The target was a gamma-glutamylcyclotransferase family protein from Cytophagales.

Target sequence: MSEYLFTYGTLMKGFDNPFARILQDASEYAGDGHFPGLLYLVSWYPGAVYLEQNPSKVYGEIYKLSEQKELLKQLDEYEDVFEDEKESLYLRKVVPVTRTDGKIIHCWAYLYNQQVHDLPVIPEGDFKKISL

Starting binder sequence: GIAEFIELAERLMRRVMREAENQRAEAERFERSPDNTPEGRRRLARRQRHRLKKLLQPVVDKLMRALDELIAEAQ

Folding the sequences together gives this model.
Amino acid sequence: MSEYLFTYGTLMKGFDNPFARILQDASEYAGDGHFPGLLYLVSWYPGAVYLEQNPSKVYGEIYKLSEQKELLKQLDEYEDVFEDEKESLYLRKVVPVTRTDGKIIHCWAYLYNQQVHDLPVIPEGDFKKISL
Amino acid sequence: GIAEFIELAERLMRRVMREAENQRAEAERFERSPDNTPEGRRRLARRQRHRLKKLLQPVVDKLMRALDELIAEAQ
């Protein structure tokens, strides 16, 4: 469906983990962007929810995928995305991402799928500002 | 060198042990909570498994890459 992935967490450039490297090797950076929602601190890594009407934004990086099918299979495993959504920790969904030039790109994103009521909100919506 | 590798490994293992201690404490609190149901236990286990996966995969990767570099330097 979409050829783009939006990342807002440990898959972004600058994070030292094997799946961030896999993404970098199989994609091309296509700009920074945001979508409306809230960014939560799940542990030392974040989880975002998409909230179309929310004034807060989740900031991250857009990547154009070259081998989308195989890459998304690997990332789904990393994010515990299962066929049964009720069992999944994250859900992979397409969201409208506003790039910094104002263009809207429909991107895959990994959205957190567990209770958030006890999790701290990252008020800036930008994981790089608290991790890098 | 070997000394730098050992220092890296010790640092990474301390992170892993800290997570294990955190998960034990979480489980102890959970046992006393109203969420201690079959569904609740399953959700806790999945969250704890996910955290361990996200912690351990980079640790193993970093250690193996450091060892590969030592092997290459020895040639």

Every structure and binding outcome described here was predicted by computation rather than measured.

## Trial 1: Arg51→Gly

Arg51, in the binder's second helix, lay against target Ser43 and Tyr45. For its replacement by glycine, the predicted binding verdict was strongly favorable, and this variant replaced the starting design as the reference.

Gly51 made a backbone hydrogen bond to target Trp44, and binder Arg47 came against target Val42, although a few contacts further along the helix were lost. Removing a bulky side chain probably let the helix approach this target loop more closely.

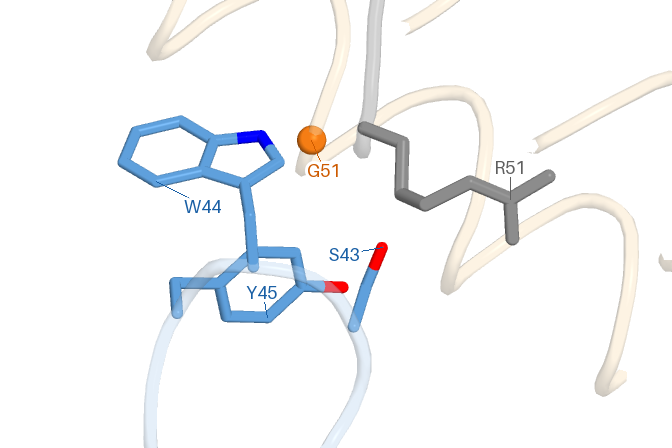
Arg51→Gly, with the old side chain in gray, the new residue in orange, and target Ser43, Trp44 and Tyr45 in blue. Each close-up shows one of several predicted models, with close polar atoms joined by dashes; the discussion ignores those that don't recur across predictions.

## Trial 2: Arg46→Trp

Arg46, earlier in the same helix, held target Glu87 through a salt bridge and a hydrogen bond to its backbone. The tryptophan substitution compromised predicted affinity and was set aside.

The indole rested against target Glu87 and Gln114 but reproduced neither polar interaction, and binder Arg49 lost its salt bridge to target Asp80. Giving up two ion pairs with none formed elsewhere may explain the decline.

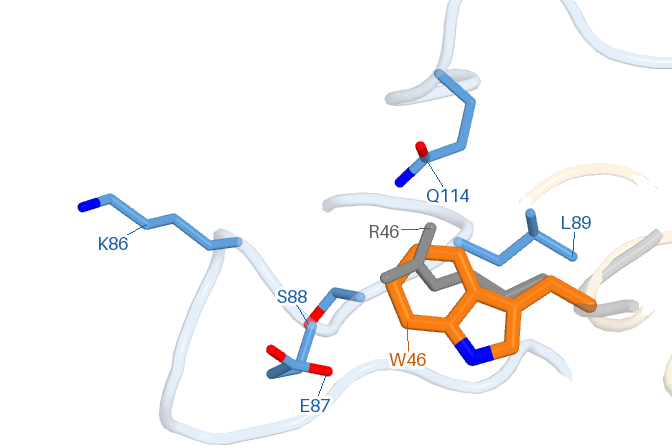
Arg46→Trp beside target Glu87, Leu89 and Gln114.

## Trial 3: Lys54→Leu

Lys54, in the second helix, lay along target Trp44 and Tyr78 and paired with Glu79. With leucine in its place, the binder was expected to underperform the reference, so lysine stayed.

Leu54 kept both aromatic contacts and added target Tyr45, but the salt bridge was gone. The site appeared to suit both parts of lysine: a hydrocarbon stem for the rings and a charged tip for the carboxylate.

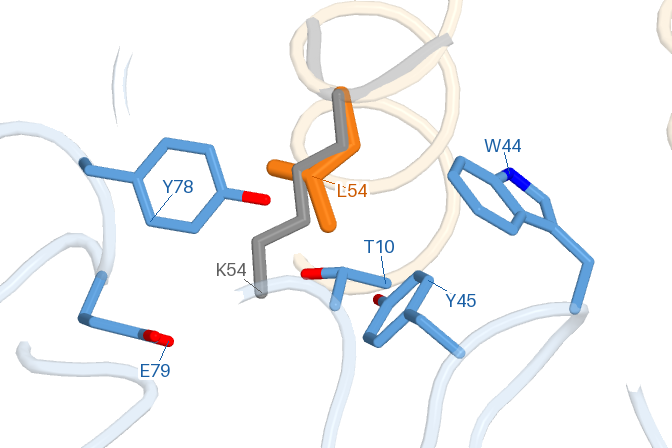
Lys54→Leu among target Trp44, Tyr45, Tyr78 and Glu79.

## Trial 4: Lys62→Gln

Further along the helix, binder Lys62 touched Asp16 in a target loop. The computed verdict on glutamine was neutral, and the reference was unchanged.

Gln62 kept that contact and hydrogen-bonded to the Asp16 backbone, while binder Arg65 formed a salt bridge with the same aspartate. The lysine had made no ion pair in the reference, which may be why its charge was dispensable.

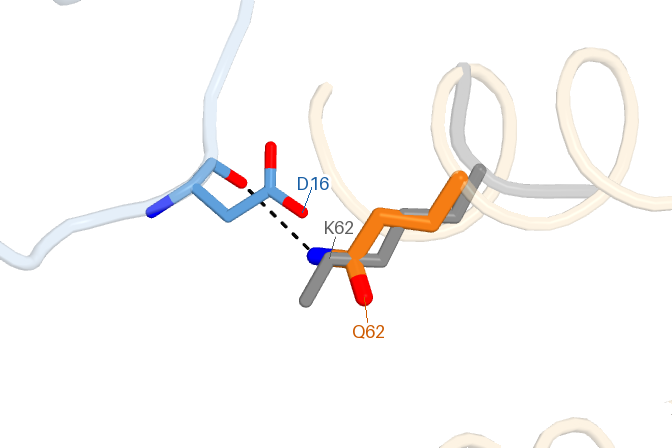
Lys62→Gln next to target Asp16.

## Trial 5: Arg46→Pro

Binder Arg46, still paired with target Glu87, was next exchanged for proline. The substitution left predicted affinity about the same and was not carried forward.

Pro46 only grazed target Leu89, and binder Arg49 again lost its bridge to target Asp80. However, binder Arg43 gained a salt bridge to target Asp118, binder Asp35 a hydrogen bond to target His117, and binder Arg47 a contact with target Leu119. These gains, absent with tryptophan, may have offset the losses.

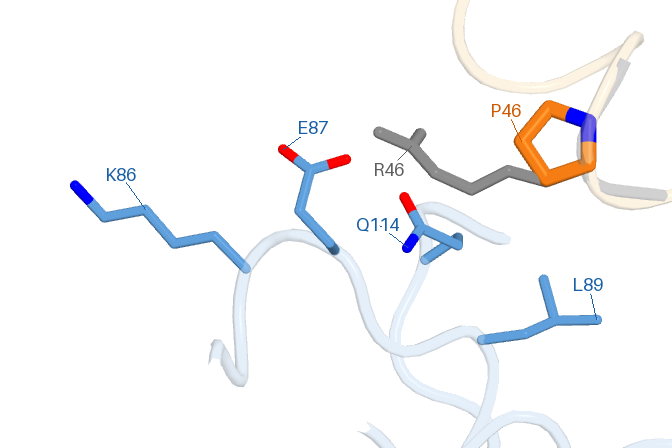
Arg46→Pro with target Glu87, Leu89 and Gln114.

## Trial 6: His50→Val

His50, in the second helix, nestled among target Tyr45, Glu79, Asp80, Leu89 and Tyr90 and hydrogen-bonded to Asp80. With valine there, modelled binding fell short of the reference, and histidine was retained.

Val50 still touched Tyr45, Asp80 and Leu89, but lost the other two neighbors and the hydrogen bond. A short, nonpolar side chain seemed unable to fill this partly acidic pocket or satisfy its polar groups.

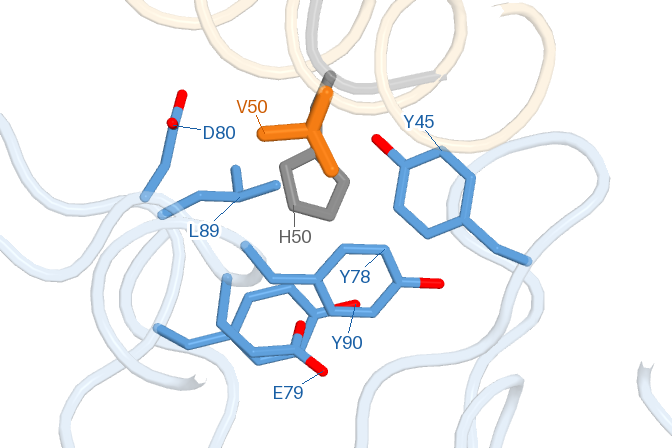
His50→Val among target Tyr45, Glu79, Asp80, Leu89 and Tyr90.

## Trial 7: Arg43→Glu

Arg43, near the start of the second helix, leaned on Gln115 in a target loop. For the charge reversal to glutamate, the predicted verdict was favorable, and the variant became the reference.

Glu43 lay against target Gln114 and hydrogen-bonded to it through its own backbone. Binder Asp35 gained a hydrogen bond to target His117, while binder Arg46 lost one to the backbone of target Glu87. The glutamate formed no salt bridge with the target, so the benefit may have come from better seating against the loop, or from less repulsion within an arginine-rich helix.

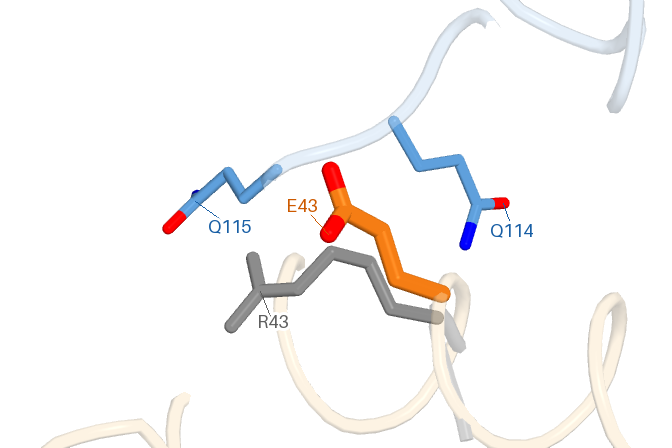
Arg43→Glu beside target Gln114 and Gln115.

## Trial 8: Leu55→Ala

Leu55, in the second helix, had a single target partner, Trp44. Shortening it to alanine lowered computed affinity, and leucine was kept.

Ala55 scarcely reached the indole. The loss of hydrophobic cover on that ring probably outweighed a new hydrogen bond between binder Lys54 and target Thr10.

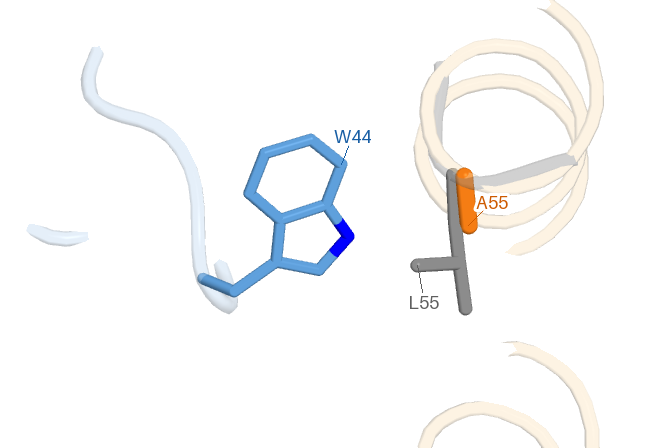
Leu55→Ala next to target Trp44.

## Trial 9: Lys54→Leu with Glu43

Leucine was tried again at binder position 54, now alongside Glu43, where lysine still touched target Trp44 and Tyr78 and paired with Glu79. With this substitution included, the binder was predicted to fall far behind the reference, and it was rejected.

As before, leucine met all three nearby aromatic residues but forfeited the salt bridge. This time binder Glu43 also lost its backbone hydrogen bond to target Gln114, which may account for the larger penalty.

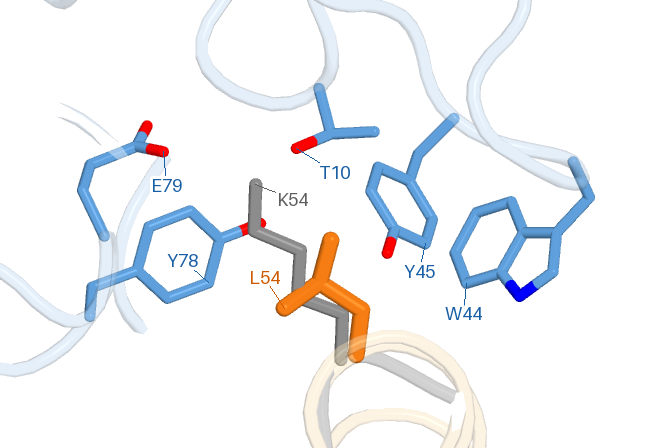
Lys54→Leu with target Thr10, Trp44, Tyr45, Tyr78 and Glu79.

## Trial 10: Arg46→Gly

In the current reference, binder Arg46 paired with target Glu87 and hydrogen-bonded to Gln114. The modelled verdict on glycine was unfavorable, and arginine remained.

Gly46 made only glancing contact with target Leu89, and binder Glu43 lost its backbone hydrogen bond to target Gln114. As with tryptophan, and unlike proline, no new ion pair made up for the missing arginine, a plausible cause of the drop. Glycine's flexibility may have added to the cost.

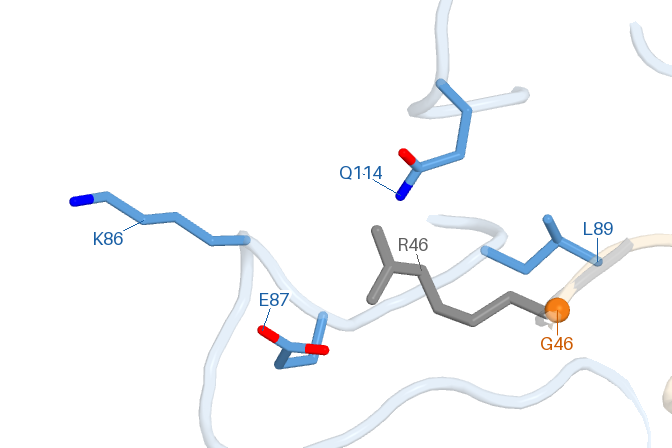
Arg46→Gly near target Glu87, Leu89 and Gln114.

## Trial 11: Asp61→Phe

Asp61, in the binder's second helix, faced a target helix, touching Pro18 and forming a salt bridge with Arg21. The phenylalanine substitution weakened predicted binding and was not adopted.

Phe61 kept the Pro18 contact but found no new partner. The ring apparently offered nothing to replace the charge pairing.

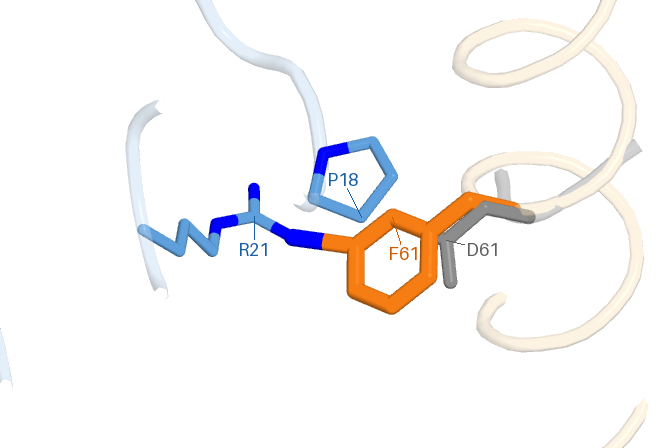
Asp61→Phe beside target Pro18 and Arg21.

## Trial 12: Pro58→Ala

Pro58 sat within the second helix, against target Asn17. With alanine there, the binder was expected to outbind the reference, and it became the new reference.

Ala58 preserved the Asn17 contact. Binder Glu43 gained a hydrogen bond to the backbone of target Gln115, and binder Arg65 came against target Arg21. Alanine restores the backbone NH that proline lacks, so a more regular helix may have improved the fit at both ends of the interface.

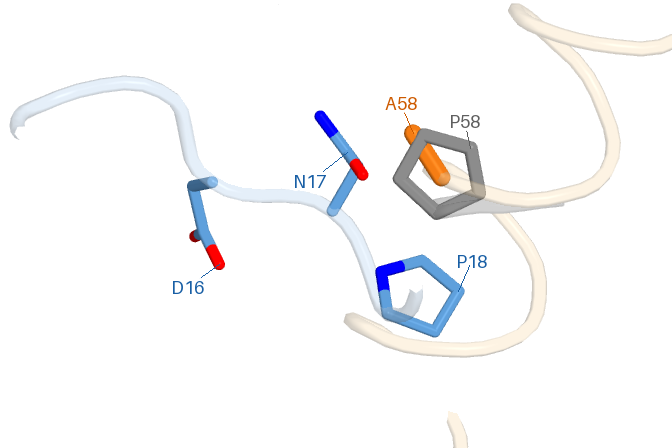
Pro58→Ala with target Asp16, Asn17 and Pro18.

## Trial 13: Asp35→Glu

Asp35, in a binder loop, rested on target His117 and hydrogen-bonded to it, close to the like-charged target Asp118. For the longer glutamate, the predicted verdict was neutral, and aspartate stayed.

Glu35 kept both the hydrogen bond and the acidic neighbor, consistent with a conservative exchange. Several contacts elsewhere disappeared, including a salt bridge from binder Arg47 to target Asp118, so the contacts did not fully explain the even result.

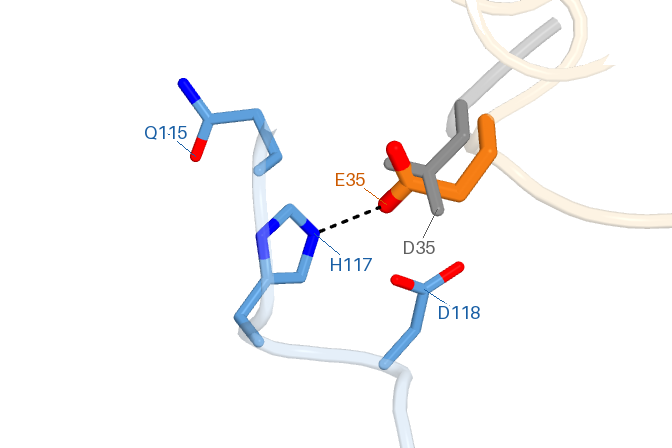
Asp35→Glu near target Gln115, His117 and Asp118.

## Trial 14: Asp61→Val

Binder Asp61 still touched target Pro18 and paired with Arg21, though it now also lay near the negative charge of target Asp16. The valine substitution reduced modelled affinity, and the reference stood.

Val61 and binder Gln57 both contacted target Pro18, but the ion pair was lost. Two hydrophobic residues of different size had now fared worse here, suggesting that pairing with Arg21 was worth more than relief from Asp16.

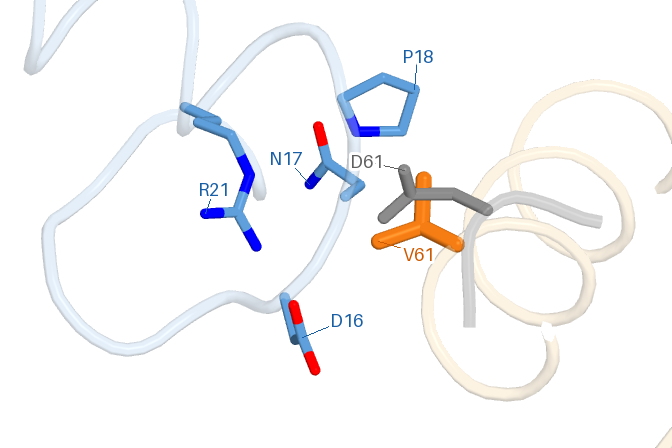
Asp61→Val among target Asp16, Pro18 and Arg21.

## Trial 15: Arg47→Lys

Arg47, in the second helix, lay on target Val42, paired with Asp118 and made a backbone hydrogen bond to Tyr45. With lysine instead, the binder was predicted to track the reference closely, and the change was not kept.

Lys47 retained the Val42 contact and the backbone hydrogen bond, but not the salt bridge. That particular ion pair therefore seemed to contribute little.

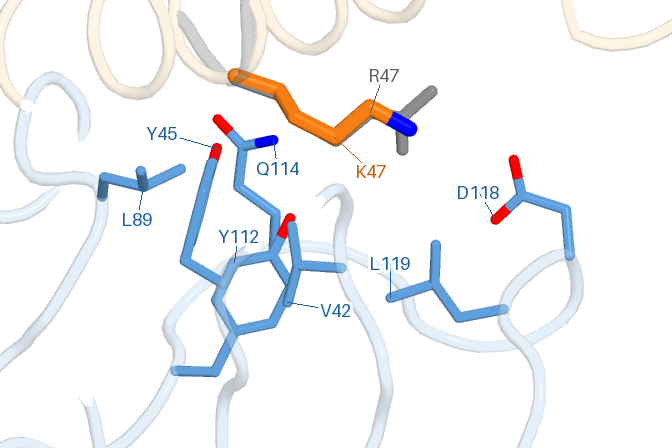
Arg47→Lys with target Val42, Tyr45 and Asp118.

## Trial 16: Gln57→Val

Gln57, in the second helix, rested against target Phe19. The computed verdict on valine was neutral, and glutamine remained.

Val57 touched target Pro18 as well as Phe19. The added nonpolar contact may have been too small to matter, or balanced by valine's lower preference for helices.

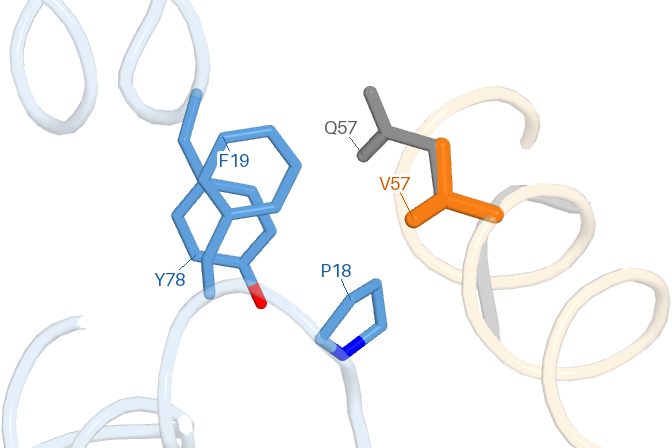
Gln57→Val beside target Pro18, Phe19 and Tyr78.

## The final design and the target's preferences

The best design of the series carried Arg43→Glu/Arg51→Gly/Pro58→Ala. Its predicted binding was far better than that of the starting design, and its interface was modelled with confidence.

Final binder sequence: GIAEFIELAERLMRRVMREAENQRAEAERFERSPDNTPEGRRELARRQRHGLKKLLQAVVDKLMRALDELIAEAQ

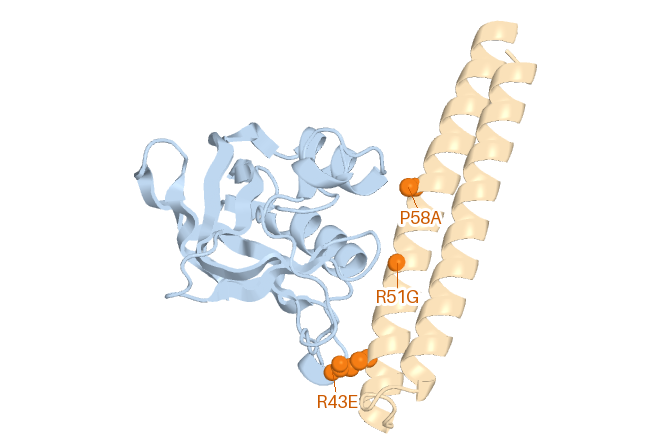
The whole final complex, with the target in pale blue, the binder in pale orange and the side chains that differ from the start as orange spheres.

The predictions favored a binder whose second helix carried nearly all of the interface. At its center, they preferred histidine at position 50 for the pocket around target Asp80, glycine at 51 for a close approach to target Trp44, and leucine at 55 to cover that ring. They also favored lysine at 54 opposite target Glu79 and aspartate at 61 opposite target Arg21. Glutamate did better than arginine at 43, and alanine better than proline at 58. Arginine suited position 46, although proline matched it in the one background tested. Binder positions 35, 47, 57 and 62 each tolerated the single alternative tried.

The predictions argued against nonpolar replacements for the polar or charged residues at binder positions 50, 54 and 61. They also disfavored a bulky arginine at 51, truncation to alanine at 55, and tryptophan or glycine at 46.